# Mutations in a helical minibinder against a ClpX-type ZB domain-containing protein

The target is a bacterial ClpX-type ZB domain-containing protein, or possibly one domain of it: MNSPNEDDWRITGQEKYLDGAVLELREYFPPSAEWEHDHCEFCWSKFCRSNEAECLHEGYVTEDGKHWICSNCFKDFQDRFHFSLKQI

The starting design is a minibinder of 69 residues: SEEAEVRENIAIIEQKEARVSATLARLKSRSTPGNTLLQAAIRQIQRIIRDVRSERARLQRRLRVLLAQ

Predicted complex (target, then binder):
């Protein structure tokens, strides 16, 4: 599949594991007490719980909780990656 | 168990290191000296790589402590 957006620096092959993903808008919580932040799968913007850092406190996450996507990248890539939103 | 959780987090951070390295390579291949937005993105990604490596080292140290108990 050839896509004009393959020139976007944010795209590095994520289609292999994110195409068609079901995402849910969630408040950010790390997977364990030893894991204080995550990054957007595309632009690497930081997700964390701290109010002292410039970081995102919510975003779109895969059902397994392992892949976080910021709102900007969700808007930019939703159609290309066929993202759908989980209800409730 | 705590050991199992630390091992899983090491695997996750190693995958993140590989992915962020791919992002850096993509940015460098597109970058020119006059493109200040890409240059700023490169600096941000380089900082993230340092943080990811630091987190991996911390997790590996924690695992060594758990295995010595």
């Amino acid at each position: 599949m050839n896509s004009p957006n393959e020139d976007d620096w944010r795209i590095t092959g994520q289609e292999k594991y994110l195409d068609g993903a079901v995402l849910e808008l969630r408040e950010y919580f790390p997977p364990s007490a030893e894991w204080e932040h995550d990054h957007c799968e595309f632009c690497w913007s930081k997700f964390c719980r701290s109010n002292e850092a410039e970081c995102l406190h919510e975003g779109y996450v895969t059902e397994d909780g392992k892949h976080w996507i910021c709102s900007n990248c969700f808007k930019d890539f939703q159609d290309r990656f066929h993202f759908s939103l989980k209800q409730i | 168990s705590e050991e199992a959780e630390v091992r899983e987090n090491i695997a996750i951070i190693e995958q993140k290191e590989a992915r962020v390295s791919a992002t850096l390579a993509r940015l460098k291949s597109r970058s020119t000296p006059g493109n200040t937005l890409l240059q700023a993105a490169i600096r941000q990604i380089q900082r993230i790589i340092r943080d990811v490596r630091s987190e991996r080292a911390r997790l590996q140290r924690r695992l060594r402590v758990l295995l010595a108990q």

The site consists largely of loops and short strands, and it presents three tryptophans: target W9, W35 and W44. Binder helix 1 runs past all three, with N9, I12 and I13 on target W35, V20 and T23 on target W44, and R26 and L27 on target W9. Along the way, binder E8, K16 and R19 form salt bridges with target K66, D38 and E41, respectively. Helix 2 lies alongside and brings binder I45 and I48 onto target W44.

Every structure and outcome here reflects how a prediction model sees the interface, and none comes from an experiment. Each variant is made from, and compared with, the best design so far, which we call the template.

## 1. R26K

Binder R26, in helix 1, rests on target W9 and hydrogen bonds to the backbone of target E6, D8 and I11. With lysine here, the variant comes out ahead in the prediction and becomes the template.

K26 keeps these contacts except the bond to target E6. A positive hydrogen bond donor probably suits this acidic loop in either form, but the contacts don't explain the preference for lysine.

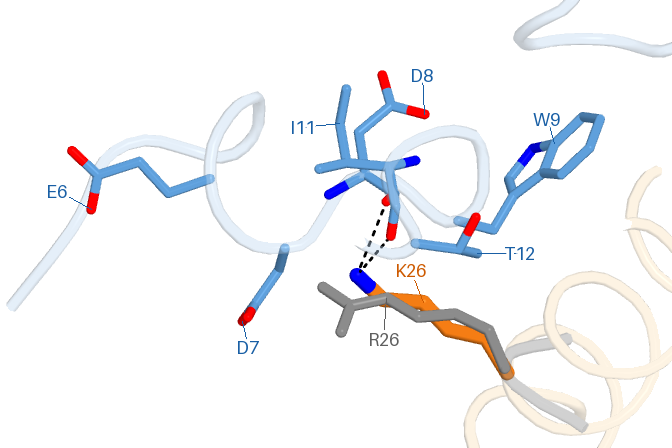
R26K, with the old side chain in gray, the new one in orange, and target residues including E6, D8, W9 and I11 in blue. Each close-up shows one of several predicted models, with close polar atoms joined by dashes; the text follows the consensus of the predictions, so the two can differ.

## 2. R19H and I45M

Binder R19 pairs with target E41, hydrogen bonds to target Y17 and lies against target W44, which binder I45 also touches from helix 2. Together, the mutations are predicted to be severely damaging, and the template stays.

The binder can no longer be placed with confidence, so there are no new contacts to read. Histidine lacks arginine's reach and methionine is longer and more flexible than isoleucine, but either change could be responsible.

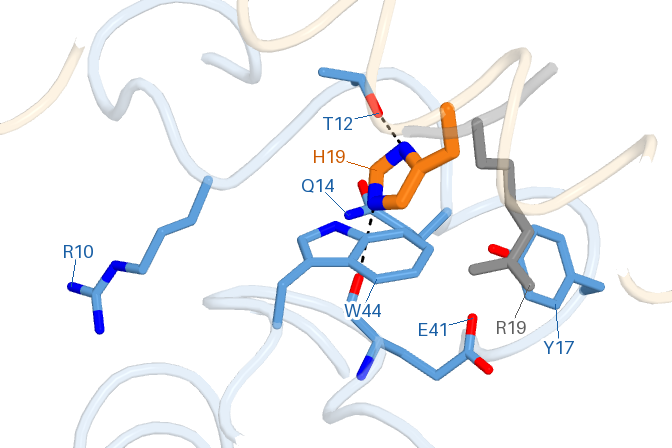
R19H beside target Y17, E41 and W44.

## 3. I12E and T23V

Binder I12 sits on target W35, while binder T23 touches target W9 and W44 and hydrogen bonds to the latter. This variant is predicted to weaken binding and is set aside.

E12 leaves the tryptophan for a salt bridge with target K66. V23 still meets both of its tryptophans and adds target T12, but has no hydroxyl to bond with. The cost may lie in that missing group, in the lost cover on target W35, or in both.

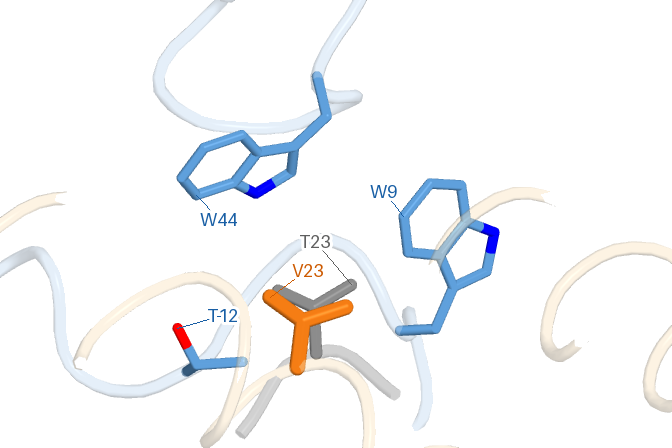
T23V among target W9, T12 and W44.

## 4. R58K

Binder R58, in helix 2, leans on target E34 and hydrogen bonds to its backbone. Lysine is predicted to be harmless but brings no gain, so the template keeps arginine.

K58 makes no lasting contact with the target, which suggests that this peripheral interaction contributes little in the current template.

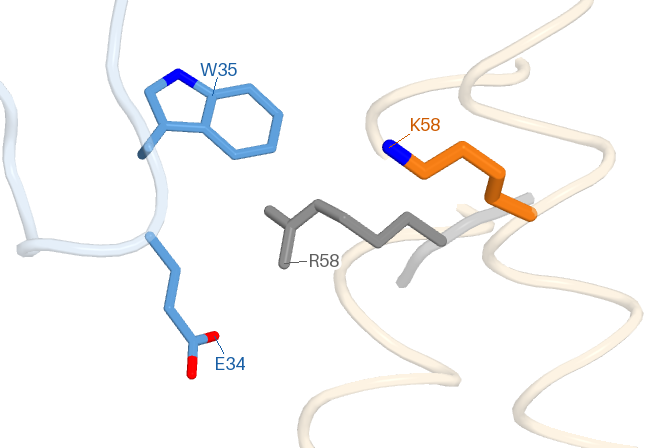
R58K near target E34 and W35.

## 5. I45F and R62E

Both mutations fall in helix 2, where binder I45 touches target W44 and binder R62 has no consistent partner on the target. The variant comes out far behind in the prediction and is dropped.

No reliable binding mode emerges. A phenyl ring may crowd target W44, or the added negative charge may be unwelcome near an acidic surface. The pair cannot separate these possibilities.

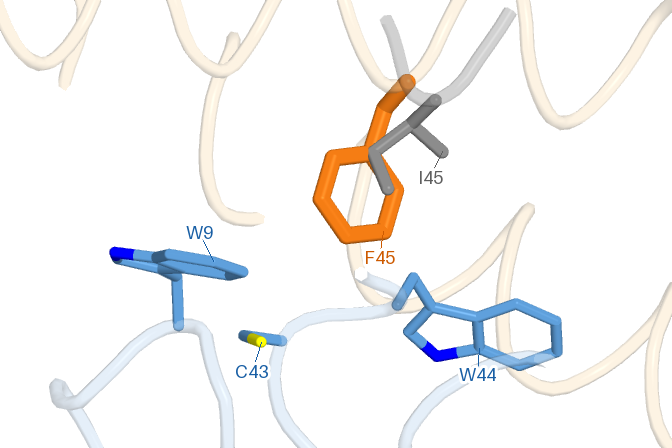
I45F with target W9, C43 and W44.

## 6. I12Q and V20F

Binder I12 and V20 are aliphatic contacts for target W35 and W44, respectively. Replacing both is predicted to diminish binding, and neither mutation is kept.

The binder shifts on the target: Q12 only grazes target H67, and F20 lands on target T12. Binder I13 now reaches target W44 and binder K16 pairs with target E41, while binder R19 loses both of those partners and binder T23 loses its bond to target W44. Plausibly the phenylalanine is too large for the valine's place, though the glutamine may also loosen the hold on target W35.

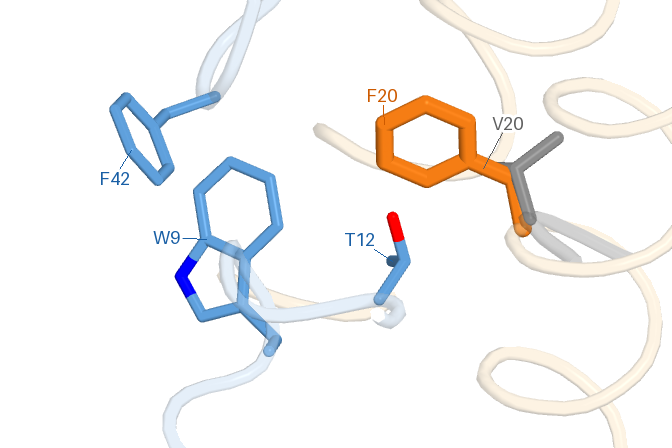
V20F near target W9, T12 and F42, with the old binder laid onto the new pose.

## 7. N9D and V20A

Binder N9 lies against target W35, and binder V20 against target W44. The two mutations are predicted to be tolerated, with no real change, and the template remains as it is.

D9 and A20 each keep their tryptophan, although binder I12 slips off target W35. A methyl group at position 20 appears sufficient to meet target W44.

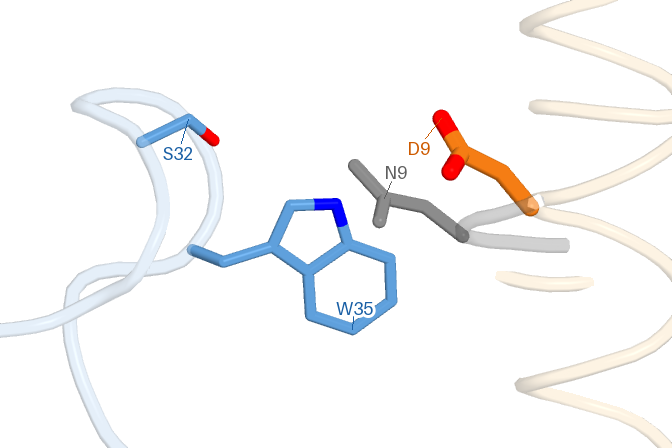
N9D next to target S32 and W35.

## 8. E8R and L27P

Near opposite ends of helix 1, binder E8 forms a salt bridge with target K66 and binder L27 covers target W9. This combination is predicted to be very harmful and is discarded.

The modelled complex is too uncertain to interpret. There are two reasonable suspects: arginine puts a positive charge opposite a lysine, and proline removes a backbone hydrogen bond that the helix would normally use.

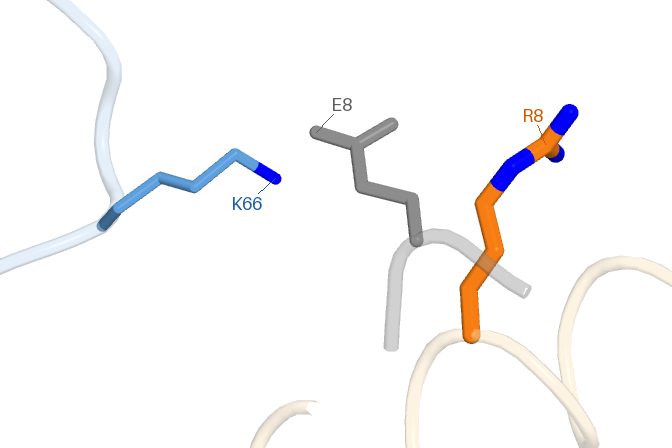
E8R and target K66.

## 9. K16L

Binder K16, in the middle of helix 1, lies along target W44 and pairs with target D38. Leucine is predicted to weaken binding sharply, so lysine stays.

This mutation alone leaves the binder without a dependable placement. Leucine offers hydrocarbon surface but neither lysine's reach nor its charge, so the likely loss is the positive group beside target D38.

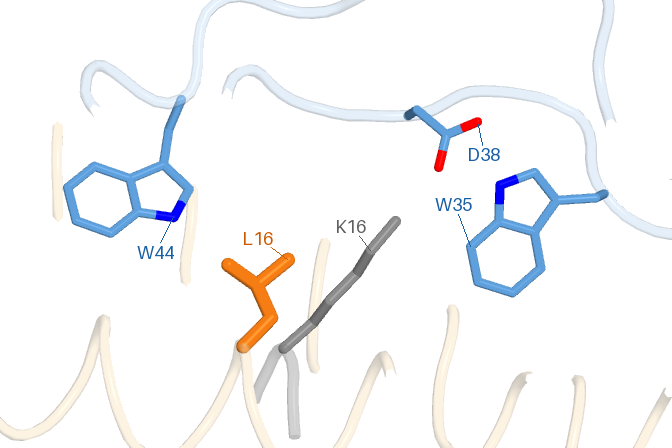
K16L among target W35, D38 and W44.

## 10. V52I and E55N

In helix 2, binder V52 makes no regular contact with the target, and binder E55 only brushes target E34 and W35. The pair is predicted to boost binding greatly, and both mutations enter the template.

I52 reaches target W44, while N55 settles on target W35 and hydrogen bonds to the backbone of target H37. Helix 1 gains too: binder N9 bonds to target K66, and binder K16 adds target W35 and a salt bridge with target E41. The extra carbon may fill a gap, and a neutral amide probably suits this acidic loop better than a carboxylate, but their separate shares are unknown.

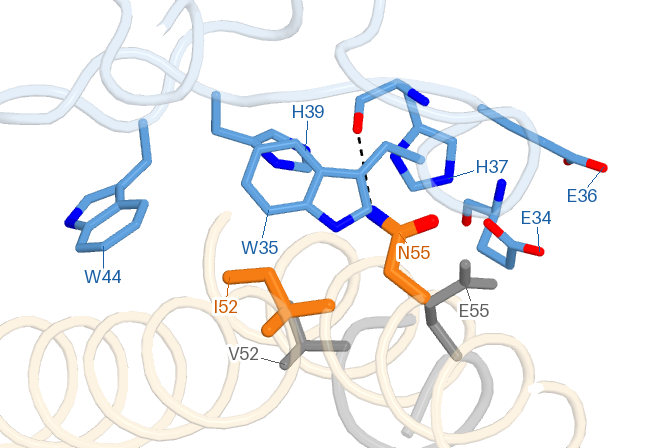
E55N and V52I with target E34, W35, H37 and W44.

## 11. R19K

Binder R19 now lies across target Q14, Y17 and W44, hydrogen bonds to target T12 and Y17, and engages both the backbone and the charge of target E41. Lysine comes out behind in the prediction and is not adopted.

K19 retains only the packing against target Y17 and W44. Elsewhere, binder N9 loses its bond to target K66 and binder D51 its packing on target H39. Positive charge alone seems a poor substitute for the broad guanidinium group.

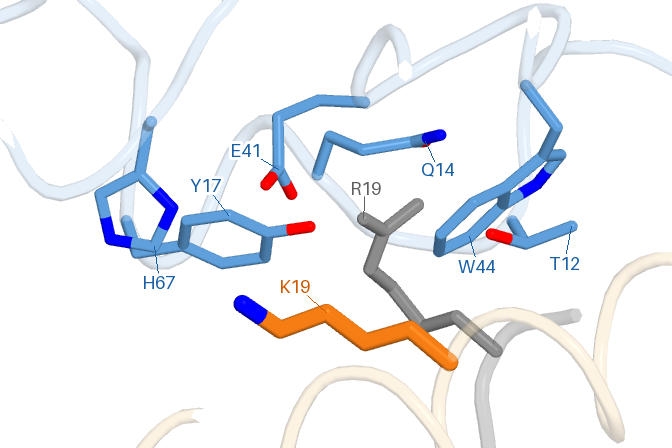
R19K surrounded by target T12, Q14, Y17, E41 and W44.

## 12. K16L and I45Q

In this template, binder K16 bridges target D38 and E41, touches target W35 and W44, and bonds to the backbone of target K66. Binder I45 still rests on target W44. The variant is predicted to be highly damaging, leaving the template unchanged.

No trustworthy complex is obtained. K16L did the same by itself on the earlier template and could account for the result, so we learn little about glutamine at position 45.

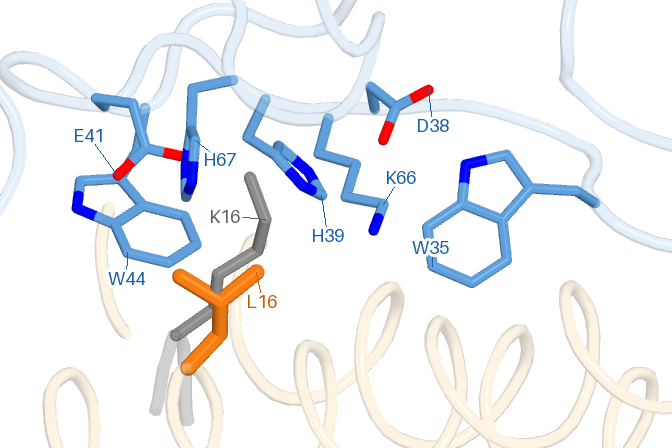
K16L with target W35, D38, E41, W44 and K66.

## 13. V20A and I48A

Binder V20 and I48 approach target W44 from different helices, and I48 also touches target H39. Trimming both to alanine is predicted to be advantageous, and this variant becomes the template.

The alanines keep the same partners. Binder A41 now meets target W9 and binder Q44 bonds to the backbone of target C43, while binder T23 leaves target W44 and replaces binder A22 against target T12. Smaller side chains may let helix 2 sit closer. V20A was neutral alongside N9D, but that different background does not let us assign the gain to I48A.

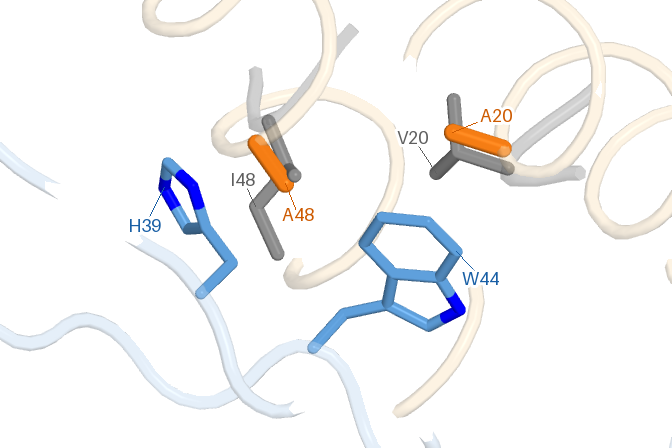
I48A and V20A beside target H39 and W44.

## 14. I12V and I45V

Binder I12 contacts target W35 and K66, and binder I45 contacts target W9 and W44. Shortening each by one carbon is predicted to strengthen binding, and both valines are carried forward.

V12 holds both partners, whereas V45 keeps only target W44. Binder T23 recovers its packing and hydrogen bond with target W44, and its contact with target T12 becomes a hydrogen bond. Valine preserves the branched, nonpolar character, so the benefit may come from a subtle reseating of the helices.

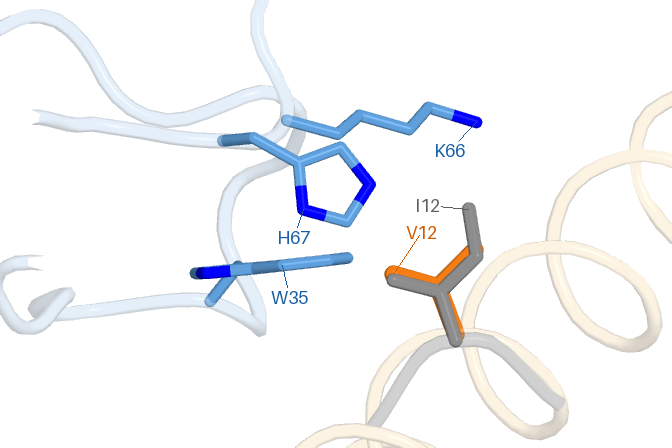
I12V near target W35, K66 and H67.

## 15. N55Y

Binder N55 sits on target W35 and hydrogen bonds to the backbone of target E36 and H37, as well as to that histidine's side chain. Tyrosine is predicted to be harmful, and the template keeps asparagine.

Y55 packs against target E34 and W35 and bonds to their backbone instead. Binder K16 loses target W35, and binder R19 loses target Q14 and the backbone of target E41. The ring is probably too large for the asparagine's niche, with effects that spread to helix 1.

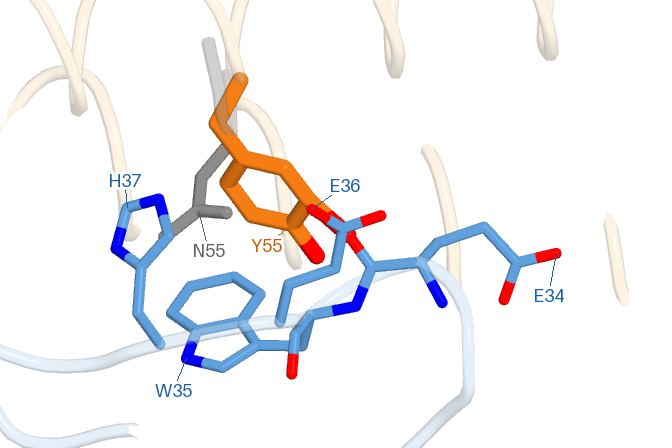
N55Y along target E34, W35, E36 and H37.

## 16. R19I and N55S

Binder R19 holds a polar network around target T12, Y17 and E41, and binder N55 holds another at target E36 and H37. The double mutant comes out about level in the prediction, so the template stands.

I19 gives up the polar bonds but still covers target Q14, Y17 and W44, and S55 bonds to the backbone of target W35. Binder T23 loses its bond to target W44. New contacts may compensate: binder Q15 with target Y17, binder K26 with target T12, and a salt bridge from binder R62 to target E34. Taken with R19K, this hints that packing at position 19 matters alongside charge, although the second mutation clouds the comparison.

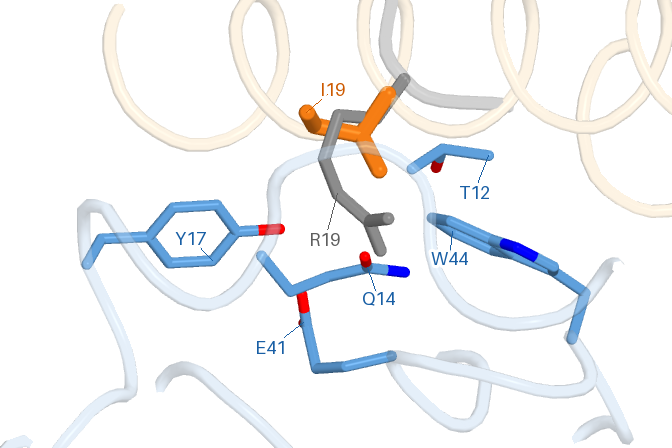
R19I among target Q14, Y17, E41 and W44.

## 17. T23M

Binder T23 fits against target W9 and W44, with hydrogen bonds to target T12 and W44. Methionine is predicted to diminish binding and is not retained.

M23 lies on target W9, R10 and T12, away from target W44. Helix 2 picks up contacts with target W9, W35 and K46, but binder N9 and R19 both lose hydrogen bonds. Both replacements tried for this threonine remove its hydroxyl, so a small, hydrogen-bonding side chain seems the better fit.

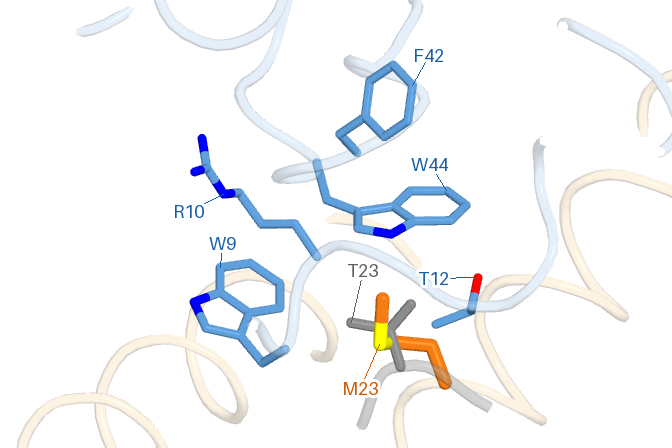
T23M with target W9, R10, T12 and W44.

## 18. N9Y and L38R

Binder N9 touches target W35 and bonds to target K66, while binder L38 makes only glancing contact with target W9. The variant comes out behind in the prediction, and neither mutation is kept.

Y9 packs against target P31 and W35 without the lysine bond, and R38 merely skims target D7. Binder L59 gains target W35, but binder R19 and T23 lose hydrogen bonds. The bulky ring may nudge helix 1 out of place, though the arginine could contribute as well.

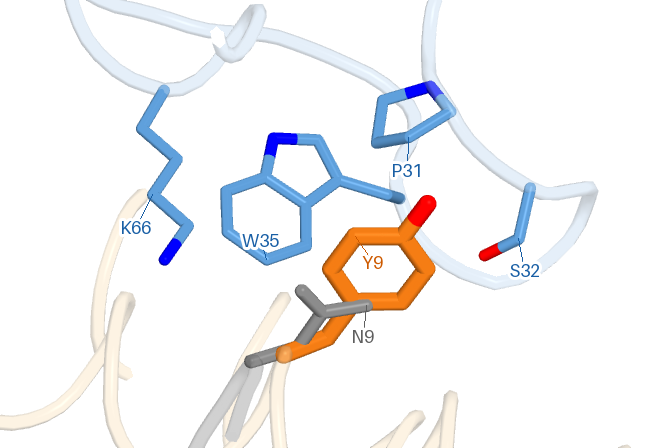
N9Y beside target P31, W35 and K66.

## The final design

The best design overall is variant 14: SEEAEVRENIAVIEQKEARASATLAKLKSRSTPGNTLLQAAIRQVQRAIRDIRSNRARLQRRLRVLLAQ

It carries I12V, V20A, R26K, I45V, I48A, V52I and E55N. It comes out far ahead of the starting design in the prediction, and its interface is modelled with confidence.

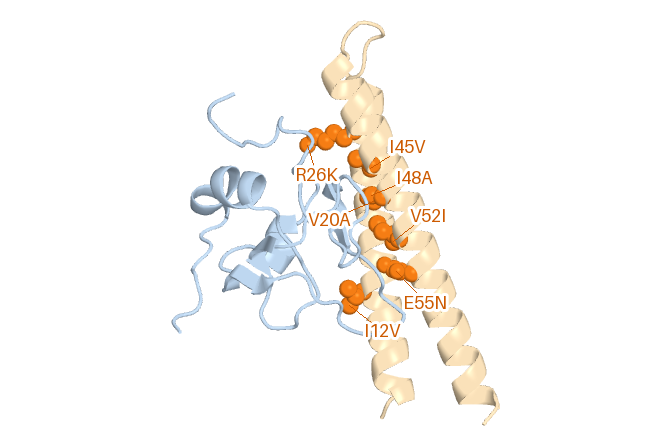
The whole final complex, with the target in pale blue, the binder in pale orange and the side chains that differ from the start as orange spheres.

## What this target wants from a binder

The predictions favor close, compact packing around the target's tryptophans. At target W44, that means alanine at binder positions 20 and 48, valine at 45, and the longer isoleucine at 52. Binder N9, V12 and I13 cover target W35, while binder K26, L27 and A41 cover target W9. The size preferences around target W44 come from paired mutations, so they are best read as a set.

Among the polar positions, the clearest preference is for lysine at binder position 16, facing target D38 and E41. The predictions also favor threonine at 23, lysine at 26 to bond with the target's loop backbone, and a small neutral residue such as asparagine at 55. Arginine is preferred to lysine at 19, although isoleucine is tolerated there together with serine at 55. Position 58 looks more forgiving.

The main things to avoid are removing the lysine at binder position 16 and putting large side chains at 23 or 55. With less certainty, because each came with another mutation, the predictions also disfavor aromatic rings at 9, 20 and 45, polar residues at 12, charge reversal at 8, and proline within helix 1.